Start with a tyrosine. It sits in a loop of the target, beside a short run of exposed backbone, and it gives a binder both an aromatic face and a strip of peptide chain to hold.

The target is the Hcy-binding domain-containing protein from Miridae, a family of plant bugs. Its sequence, possibly one domain of the full protein, is: MHVFNVFPDIIVAGAVGSINAWRADGSEYSGEFCSGISRKDYISKHRPRVQALVDGGIDFFAFETLPCSEEALALIDLLKEFPGVKGWISFFGRNTTEISNGEKFAEAAIKCWERGRDQLVAVGVNCLDPAWVTPLFLSLKAADPTVPFVAYPNSGEKYDTAAKKWTPCESQKSVADYLPEWLDMGIAYVGGCCRNSAKDLRDMKRALDAWKEGRN

The binder is a nanobody, a single antibody domain that makes most of its contacts through three loops, CDR1, CDR2 and CDR3. The starting design is: QVQLVESGGGLVQPGGSLRLSCAASGFTVRGVIVAWFRQAPGKEREGVSWLNPILDTITYVDSVKDRFTISRHNANNTVYLQMNMLKPEDTAIYYCAAYVGISIGSLILFVAYWGQGTQVTVSS

Co-folded model of the target and the binder:
Amino acid sequence: MHVFNVFPDIIVAGAVGSINAWRADGSEYSGEFCSGISRKDYISKHRPRVQALVDGGIDFFAFETLPCSEEALALIDLLKEFPGVKGWISFFGRNTTEISNGEKFAEAAIKCWERGRDQLVAVGVNCLDPAWVTPLFLSLKAADPTVPFVAYPNSGEKYDTAAKKWTPCESQKSVADYLPEWLDMGIAYVGGCCRNSAKDLRDMKRALDAWKEGRN
Amino acid sequence: QVQLVESGGGLVQPGGSLRLSCAASGFTVRGVIVAWFRQAPGKEREGVSWLNPILDTITYVDSVKDRFTISRHNANNTVYLQMNMLKPEDTAIYYCAAYVGISIGSLILFVAYWGQGTQVTVSS
């Protein structure tokens, strides 16, 4: 079986995080500075790095760990300056319904999808407790089931925005334990983010293999 | 529940045309790689065509190039395969696939959701 070798093209991806990550203070998780930055300012701050990555030959952007919809919308507008370059948007999820700054995930995701669907392949969440992925995904499906969803949560630890520190995930289940559920829900893209180990990766492969056998 | 349903197969004479449809439910085809595969009697399932939305590219195996066209209609969540100049060797069950991307470390795997297939028979 050679199903895994169906893509003859090489994909060159560039990961771009929030400008708040440049502070190294966790503000991309807290959303602390989002209200002080305009759409135009976000674009101006991101353009040099985005331009450099495009000049370096990337085909795809992962705009990830975003704390607010205004930064995400700015990145989408900036992406329009580069026709033919695709990407996805993923927010930091601070609980089962909200992103870093307190916006409802589903509302932020739909705004991004409606504005950027010509160049976005998915919208979702990353760097969060895996237990929160299903409620966040369901909230999006309830608002608009046509939006493709991406999730790459942590394993073991999550950032606690109230305590401003890394704490153990509430879930006893790993990403691999959730994987069959998310696949059955129609997730478009899934992976691991921060704090994943080699064991986590082996468990994901085992879960994937078992899920494939159960479906065929 | 995720489901892909193929239709549009049938019996056609050599040189004829068919258009296959793959209707998706519980899963949105717009953001993901979609593909057609086929399986002739006694043979392994083989890829026919792929539509890659990440790179905005379309790929065909050499044996169907210039005869088959893959397309996607987002409003009805459906993938199509237009098959022209059909030959007896195109006789097979045709399967639609849609892929989820799975990251395991630095490796990205793609796992297919499959339809049940639709029979295409090319014979005089």

Residues are numbered straight along each chain, not by an antibody scheme. The structures and binding outcomes here are all computed predictions, not measurements, and only experiments could confirm them.

Our tyrosine is the target's Tyr189. In the starting design, the binder's Gly31, Val32 and Ile54 all touch it. Next to it, CDR3 pairs backbone to backbone with the target's Ala188 and Val190. CDR1 reaches Thr146 and Asp118, and CDR2 lies near Asp9, Ile11 and Asp59. Each trial below changes the running best, which for now is this starting design.

## Trial 1: glycine 101 to serine

Position 101 is in CDR3, where the binder's backbone pairs with the target's Ala188 and Val190. With serine there, the design is about as likely to bind, by the model, and the running best stays as it is.

The backbone hydrogen bonds survive, and Ser101 also packs against the target's Tyr189. Meanwhile the binder's Ile54 loses its own contact with Tyr189, and Asp56 lets go of Lys86. The new contact probably just offsets the old ones.

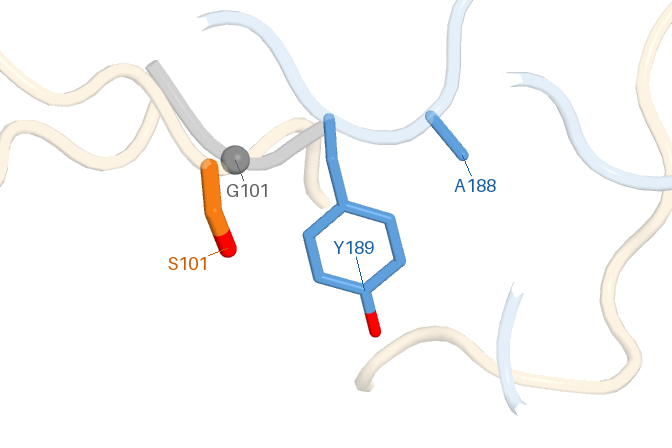
Glycine 101 to serine, beside the target's Ala188 and Tyr189; the old side chain is gray, the new one orange and the target blue. Throughout, dashed lines are the polar contacts of just the one model drawn; the text goes by what most predictions agree on, which may be fewer bonds.

## Trial 2: glycine 101 to valine

The same position now takes a greasier, branched side chain. Again the model sees no real difference, and the starting design remains the running best.

Val101 keeps both backbone hydrogen bonds and packs on Tyr189, as serine did. Ile54 and Asp56 lose the same contacts as before. So the likely reading is also the same: touching Tyr189 from position 101 replaces a contact more than it adds one.

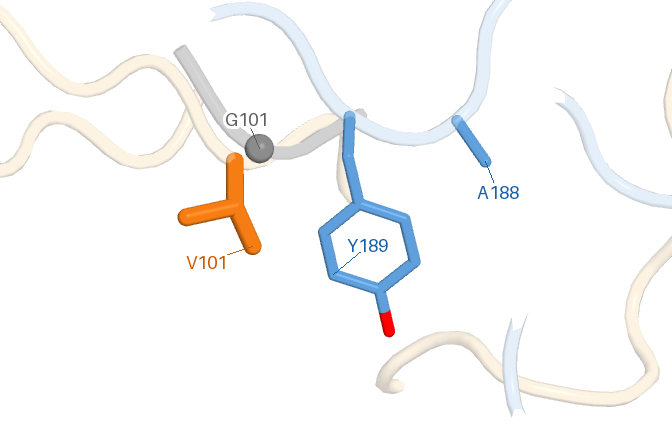
Glycine 101 to valine, beside the target's Ala188 and Tyr189.

## Trial 3: leucine 55 to arginine, phenylalanine 110 to tryptophan, tyrosine 113 to leucine

One swap is in CDR2 and two are in CDR3. Together they bring a predicted gain, and all three are carried forward.

Leu55 was a greasy side chain packed near two acids, the target's Asp9 and Asp59. Arg55 forms salt bridges with both, and its side chain hydrogen-bonds to the backbone of Ile10. Trp110 packs on the target's Pro8, Ile11 and Tyr189, where Phe110 had packed on Phe7. Leu113 gives up Tyr113's hydrogen bond to the backbone of Leu183 and its packing on Trp211, keeping only Arg215. CDR3 also gains backbone pairing with Ala13 and Ile11, through Ser106 and Ile108.

Opposite charges meeting at position 55 plausibly help, but the trial cannot separate the three swaps.

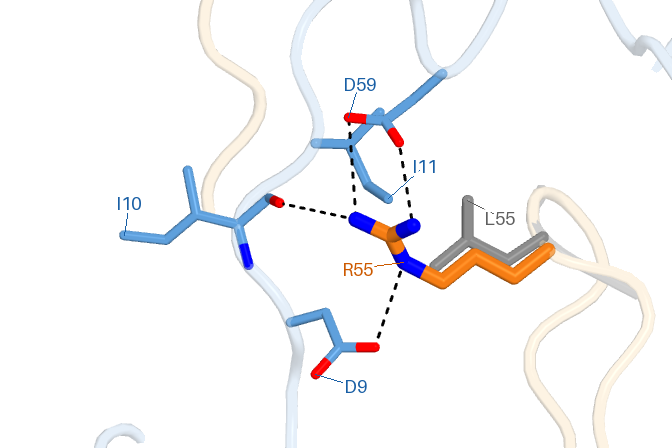
Leucine 55 to arginine, facing the target's Asp9, Ile10, Ile11 and Asp59.

## Trial 4: glycine 31 to asparagine, serine 106 to alanine, leucine 113 to glutamine

This set touches CDR1 once and CDR3 twice. The result is less likely to bind, by the model, so none of the swaps is kept.

On paper, Asn31 looks busy: it keeps Gly31's backbone hydrogen bond to Tyr189, adds a side-chain hydrogen bond to the backbone of Leu120, and packs on Val121 and Pro148. Ala106 keeps the backbone pairing with Ala13. Gln113 trades Arg215 for Trp211. But nearby in CDR1, Thr28 loses its packing on Thr146 and Arg30 its packing on Trp113. Those losses may outweigh the additions, though no single swap can be blamed.

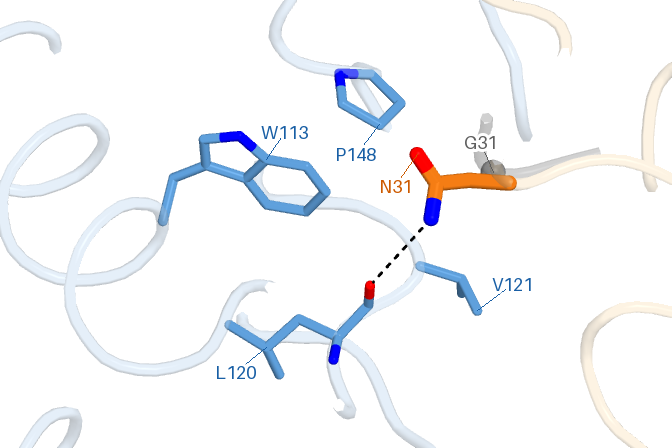
Glycine 31 to asparagine, near the target's Trp113, Leu120, Val121 and Pro148.

## Trial 5: isoleucine 33 to valine

Position 33, in CDR1, makes only slight contact with the target's Pro8. Trimming it to valine leaves the prediction essentially level, and the running best does not change.

Val33 packs on the target's Phe7, and the binder's Asn52 gains a hydrogen bond to Asp9, while Val111 loses Leu208. One greasy side chain replaces another at a lightly used spot, which probably explains the small effect.

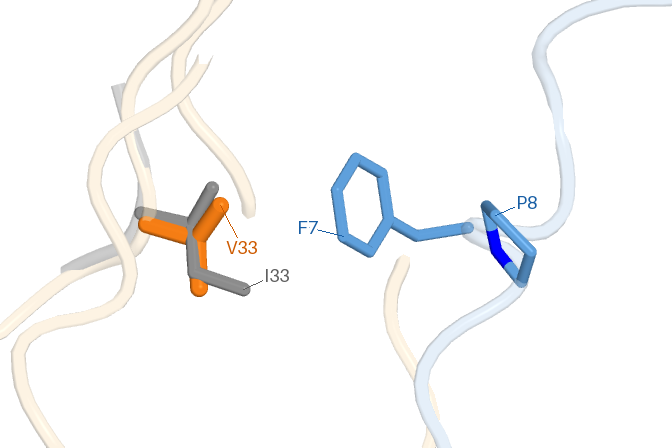
Isoleucine 33 to valine, near the target's Phe7 and Pro8.

## Trial 6: glycine 101 to tyrosine, serine 103 to asparagine, serine 106 to alanine

All three swaps fall in CDR3. The combination is far less likely to bind, by the model, and is dropped.

The binder shifts on the target. Tyr101 packs on Tyr189 but keeps only the Val190 half of the backbone pairing, losing Ala188. Asn103 holds Val190 and adds a backbone bond to Gly192. Ala106 loses its hold on Ala13, and Ile108 comes away from Ile11. Tyrosine's bulk in place of glycine could be what displaces the loop, but the trial does not isolate it.

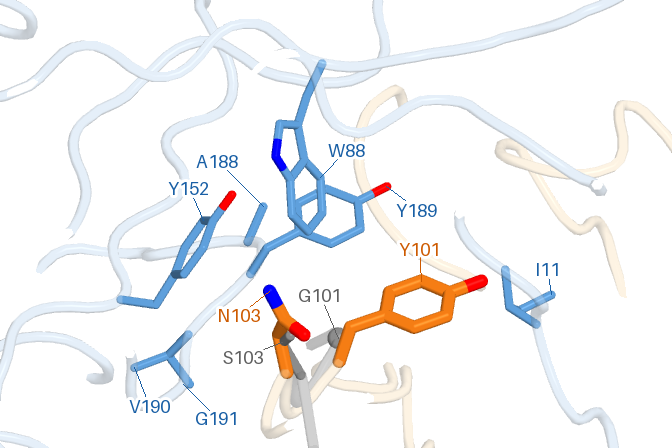
Glycine 101 to tyrosine and serine 103 to asparagine, around the target's Trp88, Tyr152, Tyr189 and Val190.

## Trial 7: valine 32 to glutamate, tyrosine 99 to phenylalanine, isoleucine 108 to serine

One CDR1 swap joins two in CDR3. The model predicts a large loss, and the running best stands.

Before the change, Val32 packs on the target's Ala188 and Tyr189, Tyr99 makes only light contact with Val3 and Ala188, and Ile108 nestles against Ile11, Phe60 and Trp88 while pairing its backbone with Ile11. Afterwards the model cannot place the binder with confidence, so there are no new contacts to read. A charge at 32 and a small polar group at 108 both suit greasy surroundings poorly, a likely but unseparated cause.

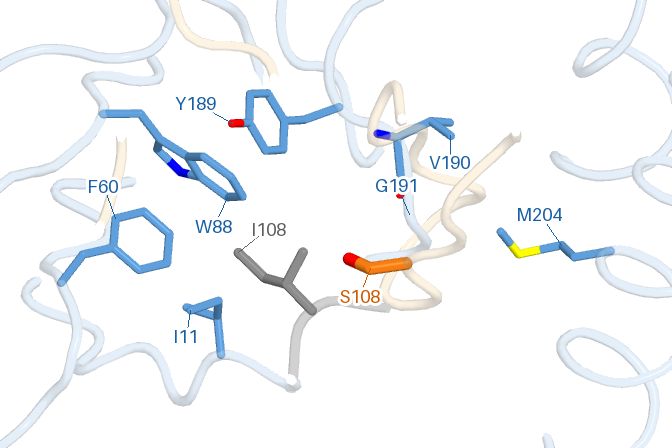
Isoleucine 108 to serine, laid onto the earlier design's pose near the target's Ile11, Phe60 and Trp88.

## Trial 8: alanine 112 to phenylalanine

Position 112, late in CDR3, does little more than brush the target's Lys212. This lone swap brings another large predicted loss, and alanine stays.

Once more the model finds no trustworthy placement. Phenylalanine is much larger than alanine, so crowding is a reasonable guess, but the contacts do not show it.

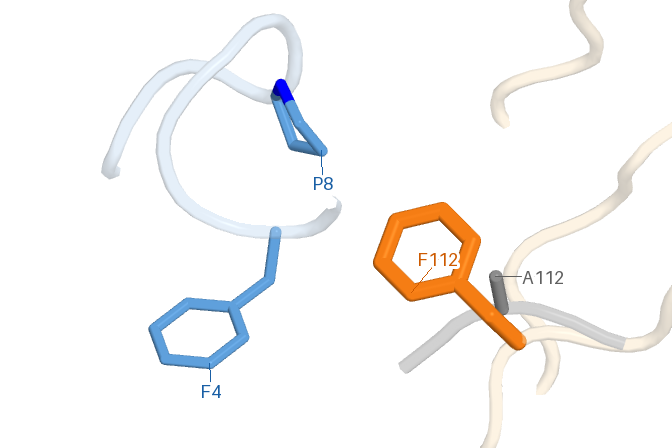
Alanine 112 to phenylalanine, laid onto the earlier design's pose near the target's Phe4 and Pro8.

## Trial 9: phenylalanine 27 to isoleucine, serine 103 to asparagine, tryptophan 110 to phenylalanine

One swap is in CDR1 and two are in CDR3. The design becomes more likely to bind, by the model, and all three swaps join the running best.

Ile27 only grazes Gly186 and Ile187, where Phe27 packed on Gly186. Asn103 keeps the backbone pairing with Val190, and its side chain now packs on the target's Trp88 and Tyr152 and hydrogen-bonds to the backbone of Gly191. Phe110 keeps Ile11 but gives up Pro8 and Tyr189, though Ile54 now packs on Tyr189. The fuller contact at 103 may contribute, though the swaps arrive together.

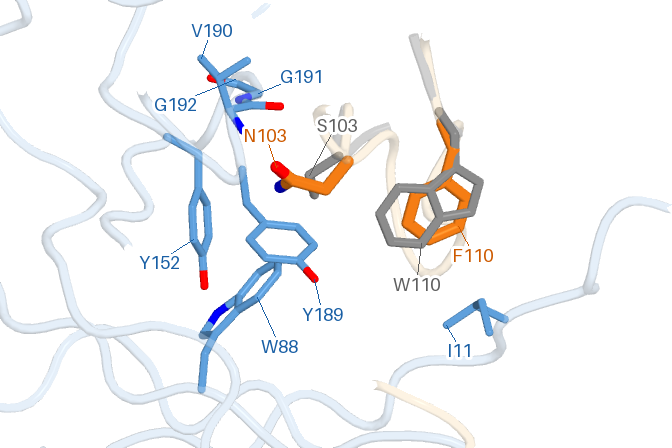
Serine 103 to asparagine and tryptophan 110 to phenylalanine, near the target's Ile11, Trp88, Tyr152 and Gly191.

## Trial 10: threonine 28 to aspartate

In CDR1, Thr28's side chain hydrogen-bonds to the backbone of the target's Thr146 and packs on Thr146 and Pro148. Aspartate makes the design far less likely to bind, by the model, so threonine remains.

Asp28 keeps only the packing on Thr146. Its neighbor Arg30 turns to Thr146 as well, giving up its salt bridge with the target's Asp118. The new negative charge probably draws Arg30 away from that partner.

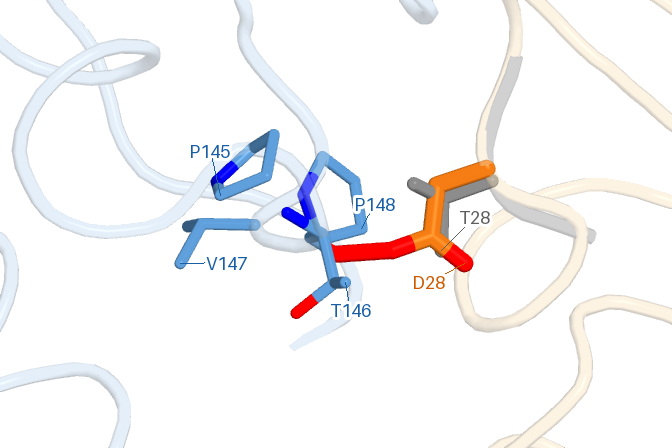
Threonine 28 to aspartate, near the target's Pro145, Thr146, Val147 and Pro148.

## Trial 11: isoleucine 102 to leucine

These two side chains have the same atoms, branched differently. Even so, the model predicts a loss, and isoleucine keeps its place in CDR3.

Ile102 packs on the target's Leu208; Leu102 packs on Val190 and Lys205 instead. Elsewhere, Arg55 loses its salt bridge with Asp9. Since greasiness hardly changes, side-chain shape is the likelier cause.

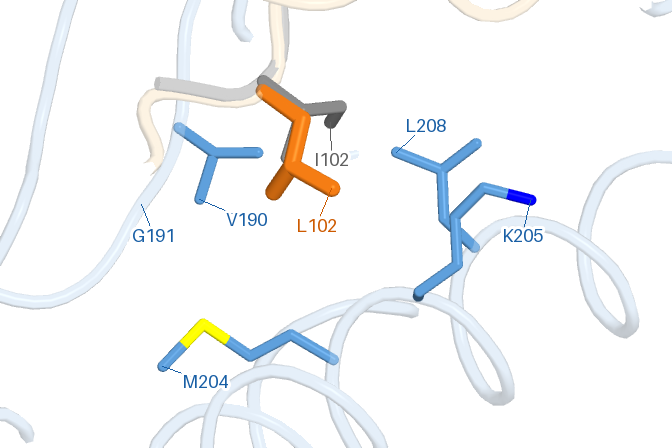
Isoleucine 102 to leucine, near the target's Val190, Lys205 and Leu208.

## Trial 12: asparagine 103 to leucine

Asn103 sits against two aromatic residues, the target's Trp88 and Tyr152, with a side-chain hydrogen bond to the backbone of Gly191. Replacing it with leucine gives a predicted gain, and Leu103 enters the running best.

The hydrogen bond to Gly191 disappears. The packing on Trp88 and Tyr152 and the backbone pairing with Val190 all remain. A greasy side chain probably suits those aromatic neighbors better than a polar one, and here the swap stands alone.

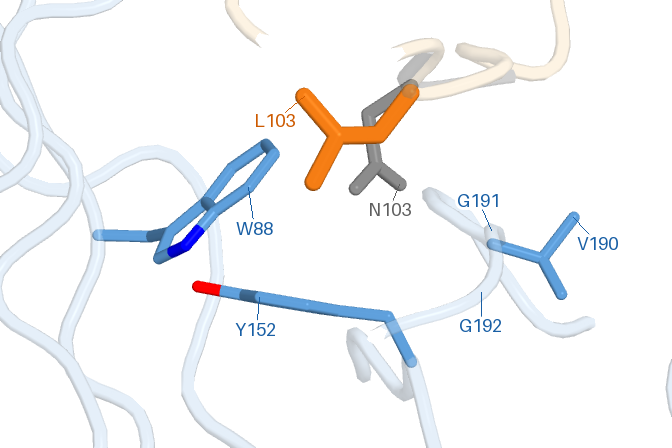
Asparagine 103 to leucine, against the target's Trp88 and Tyr152.

## Trial 13: glycine 31 to leucine, isoleucine 102 to leucine, leucine 109 to phenylalanine

CDR1 takes one swap and CDR3 two. The trio is less likely to bind, by the model, and the running best holds.

Leu31 packs on the target's Trp113 and Pro148 but loses the backbone hydrogen bond to Tyr189. Around it, Thr28 loses its packing on Thr146 and Pro148, and Arg30 its packing on Trp113. Leu102 again leaves Leu208 for Val190, while Phe109 stays on Ile10 as Leu109 did. A bulkier residue 31 may crowd its CDR1 neighbors, but the swap at 102 clouds the verdict.

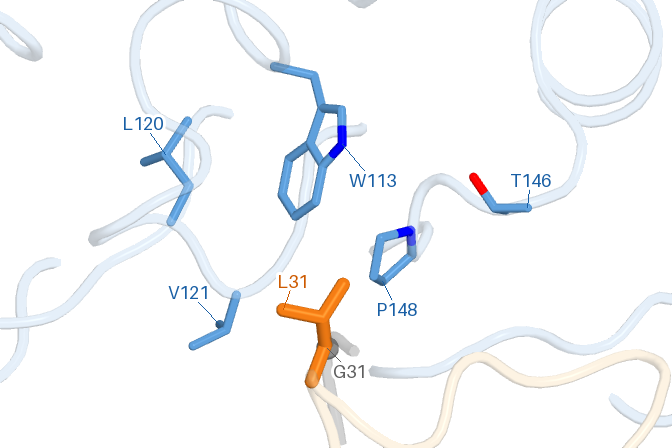
Glycine 31 to leucine, near the target's Trp113, Thr146 and Pro148.

## Trial 14: isoleucine 33 to threonine, arginine 55 to tyrosine, glycine 101 to valine

Each CDR takes one swap. The predicted loss is large, and nothing is carried forward.

The model has no dependable placement for this variant. Beforehand, Ile33 makes no steady contact, Arg55 bridges to the target's Asp9 and Asp59, and Gly101 pairs with Ala188 and Val190. Tyrosine lacks arginine's positive charge, so losing those bridges is a plausible cause, though not an isolated one.

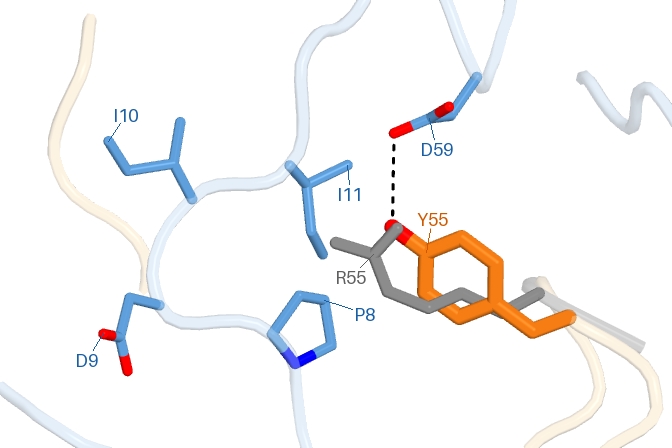
Arginine 55 to tyrosine, near the target's Asp9, Ile10, Ile11 and Asp59.

## Trial 15: arginine 30 to tryptophan, serine 106 to methionine, isoleucine 108 to leucine

This set spans CDR1 and CDR3. By the model, it is neither more nor less likely to bind, so the running best stays put.

Trp30 still packs on the target's Trp113 and Arg117. It loses the salt bridge with Asp118 but also removes a positive charge sitting close to Arg117. Met106 keeps the backbone pairing with Ala13 and adds packing on Ala13 and Ala15. Leu108 keeps Ile11, Trp88 and Tyr189 but loses Phe60. Gains and losses seem to balance.

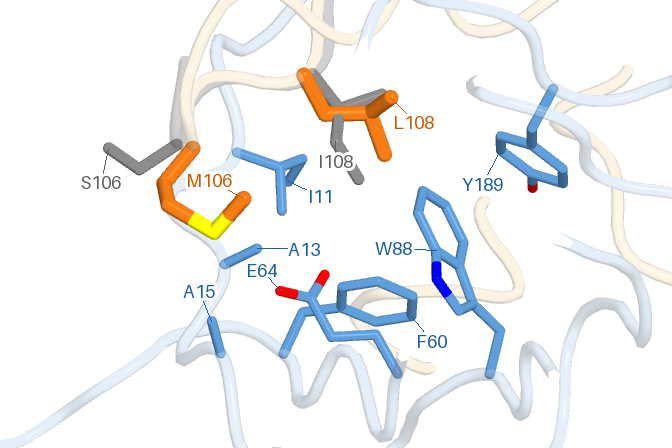
Serine 106 to methionine and isoleucine 108 to leucine, near the target's Ile11, Ala13, Phe60 and Trp88.

## The design that stands

The overall best is the design from trial 12, predicted to be far more likely to bind than the starting one. It carries Ile27, Arg55, Leu103 and Leu113. Position 110 is phenylalanine again, now packing on the target's Ile11. Its sequence is: QVQLVESGGGLVQPGGSLRLSCAASGITVRGVIVAWFRQAPGKEREGVSWLNPIRDTITYVDSVKDRFTISRHNANNTVYLQMNMLKPEDTAIYYCAAYVGILIGSLILFVALWGQGTQVTVSS

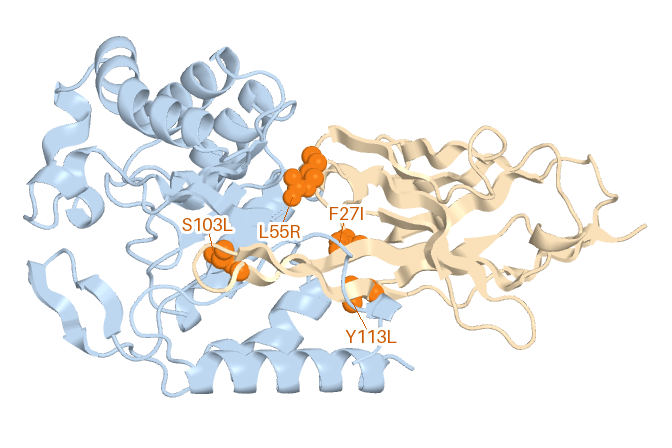
The whole final complex, with the target pale blue, the binder pale orange and the side chains that differ from the start shown as orange spheres.

## What this target wants

The predictions favor a CDR3 that pairs its backbone with the target's Ala13, Ile11, Ala188 and Val190 and fills the spaces between with greasy side chains. At 103, leucine against Trp88 and Tyr152 beats asparagine in a direct comparison. At 102, isoleucine on Leu208 beats leucine. At 108, isoleucine serves well; leucine appears in a set that breaks even, serine in one that fails badly.

Near Asp9 and Asp59, the predictions favor a positive charge. Arginine 55 arrives in a winning set and tyrosine replaces it in a failing one, so the support is consistent but indirect. In CDR1, threonine 28 is worth keeping, and an acid there is costly.

Small residues matter too. Alanine 112 should stay small, since phenylalanine alone brings a large predicted loss. Glycine 101 tolerates serine or valine without benefit, at least in the starting design, and tyrosine there belongs to a set that fails. Glycine 31 is best left alone for now: both replacements appear in losing sets, though never by themselves.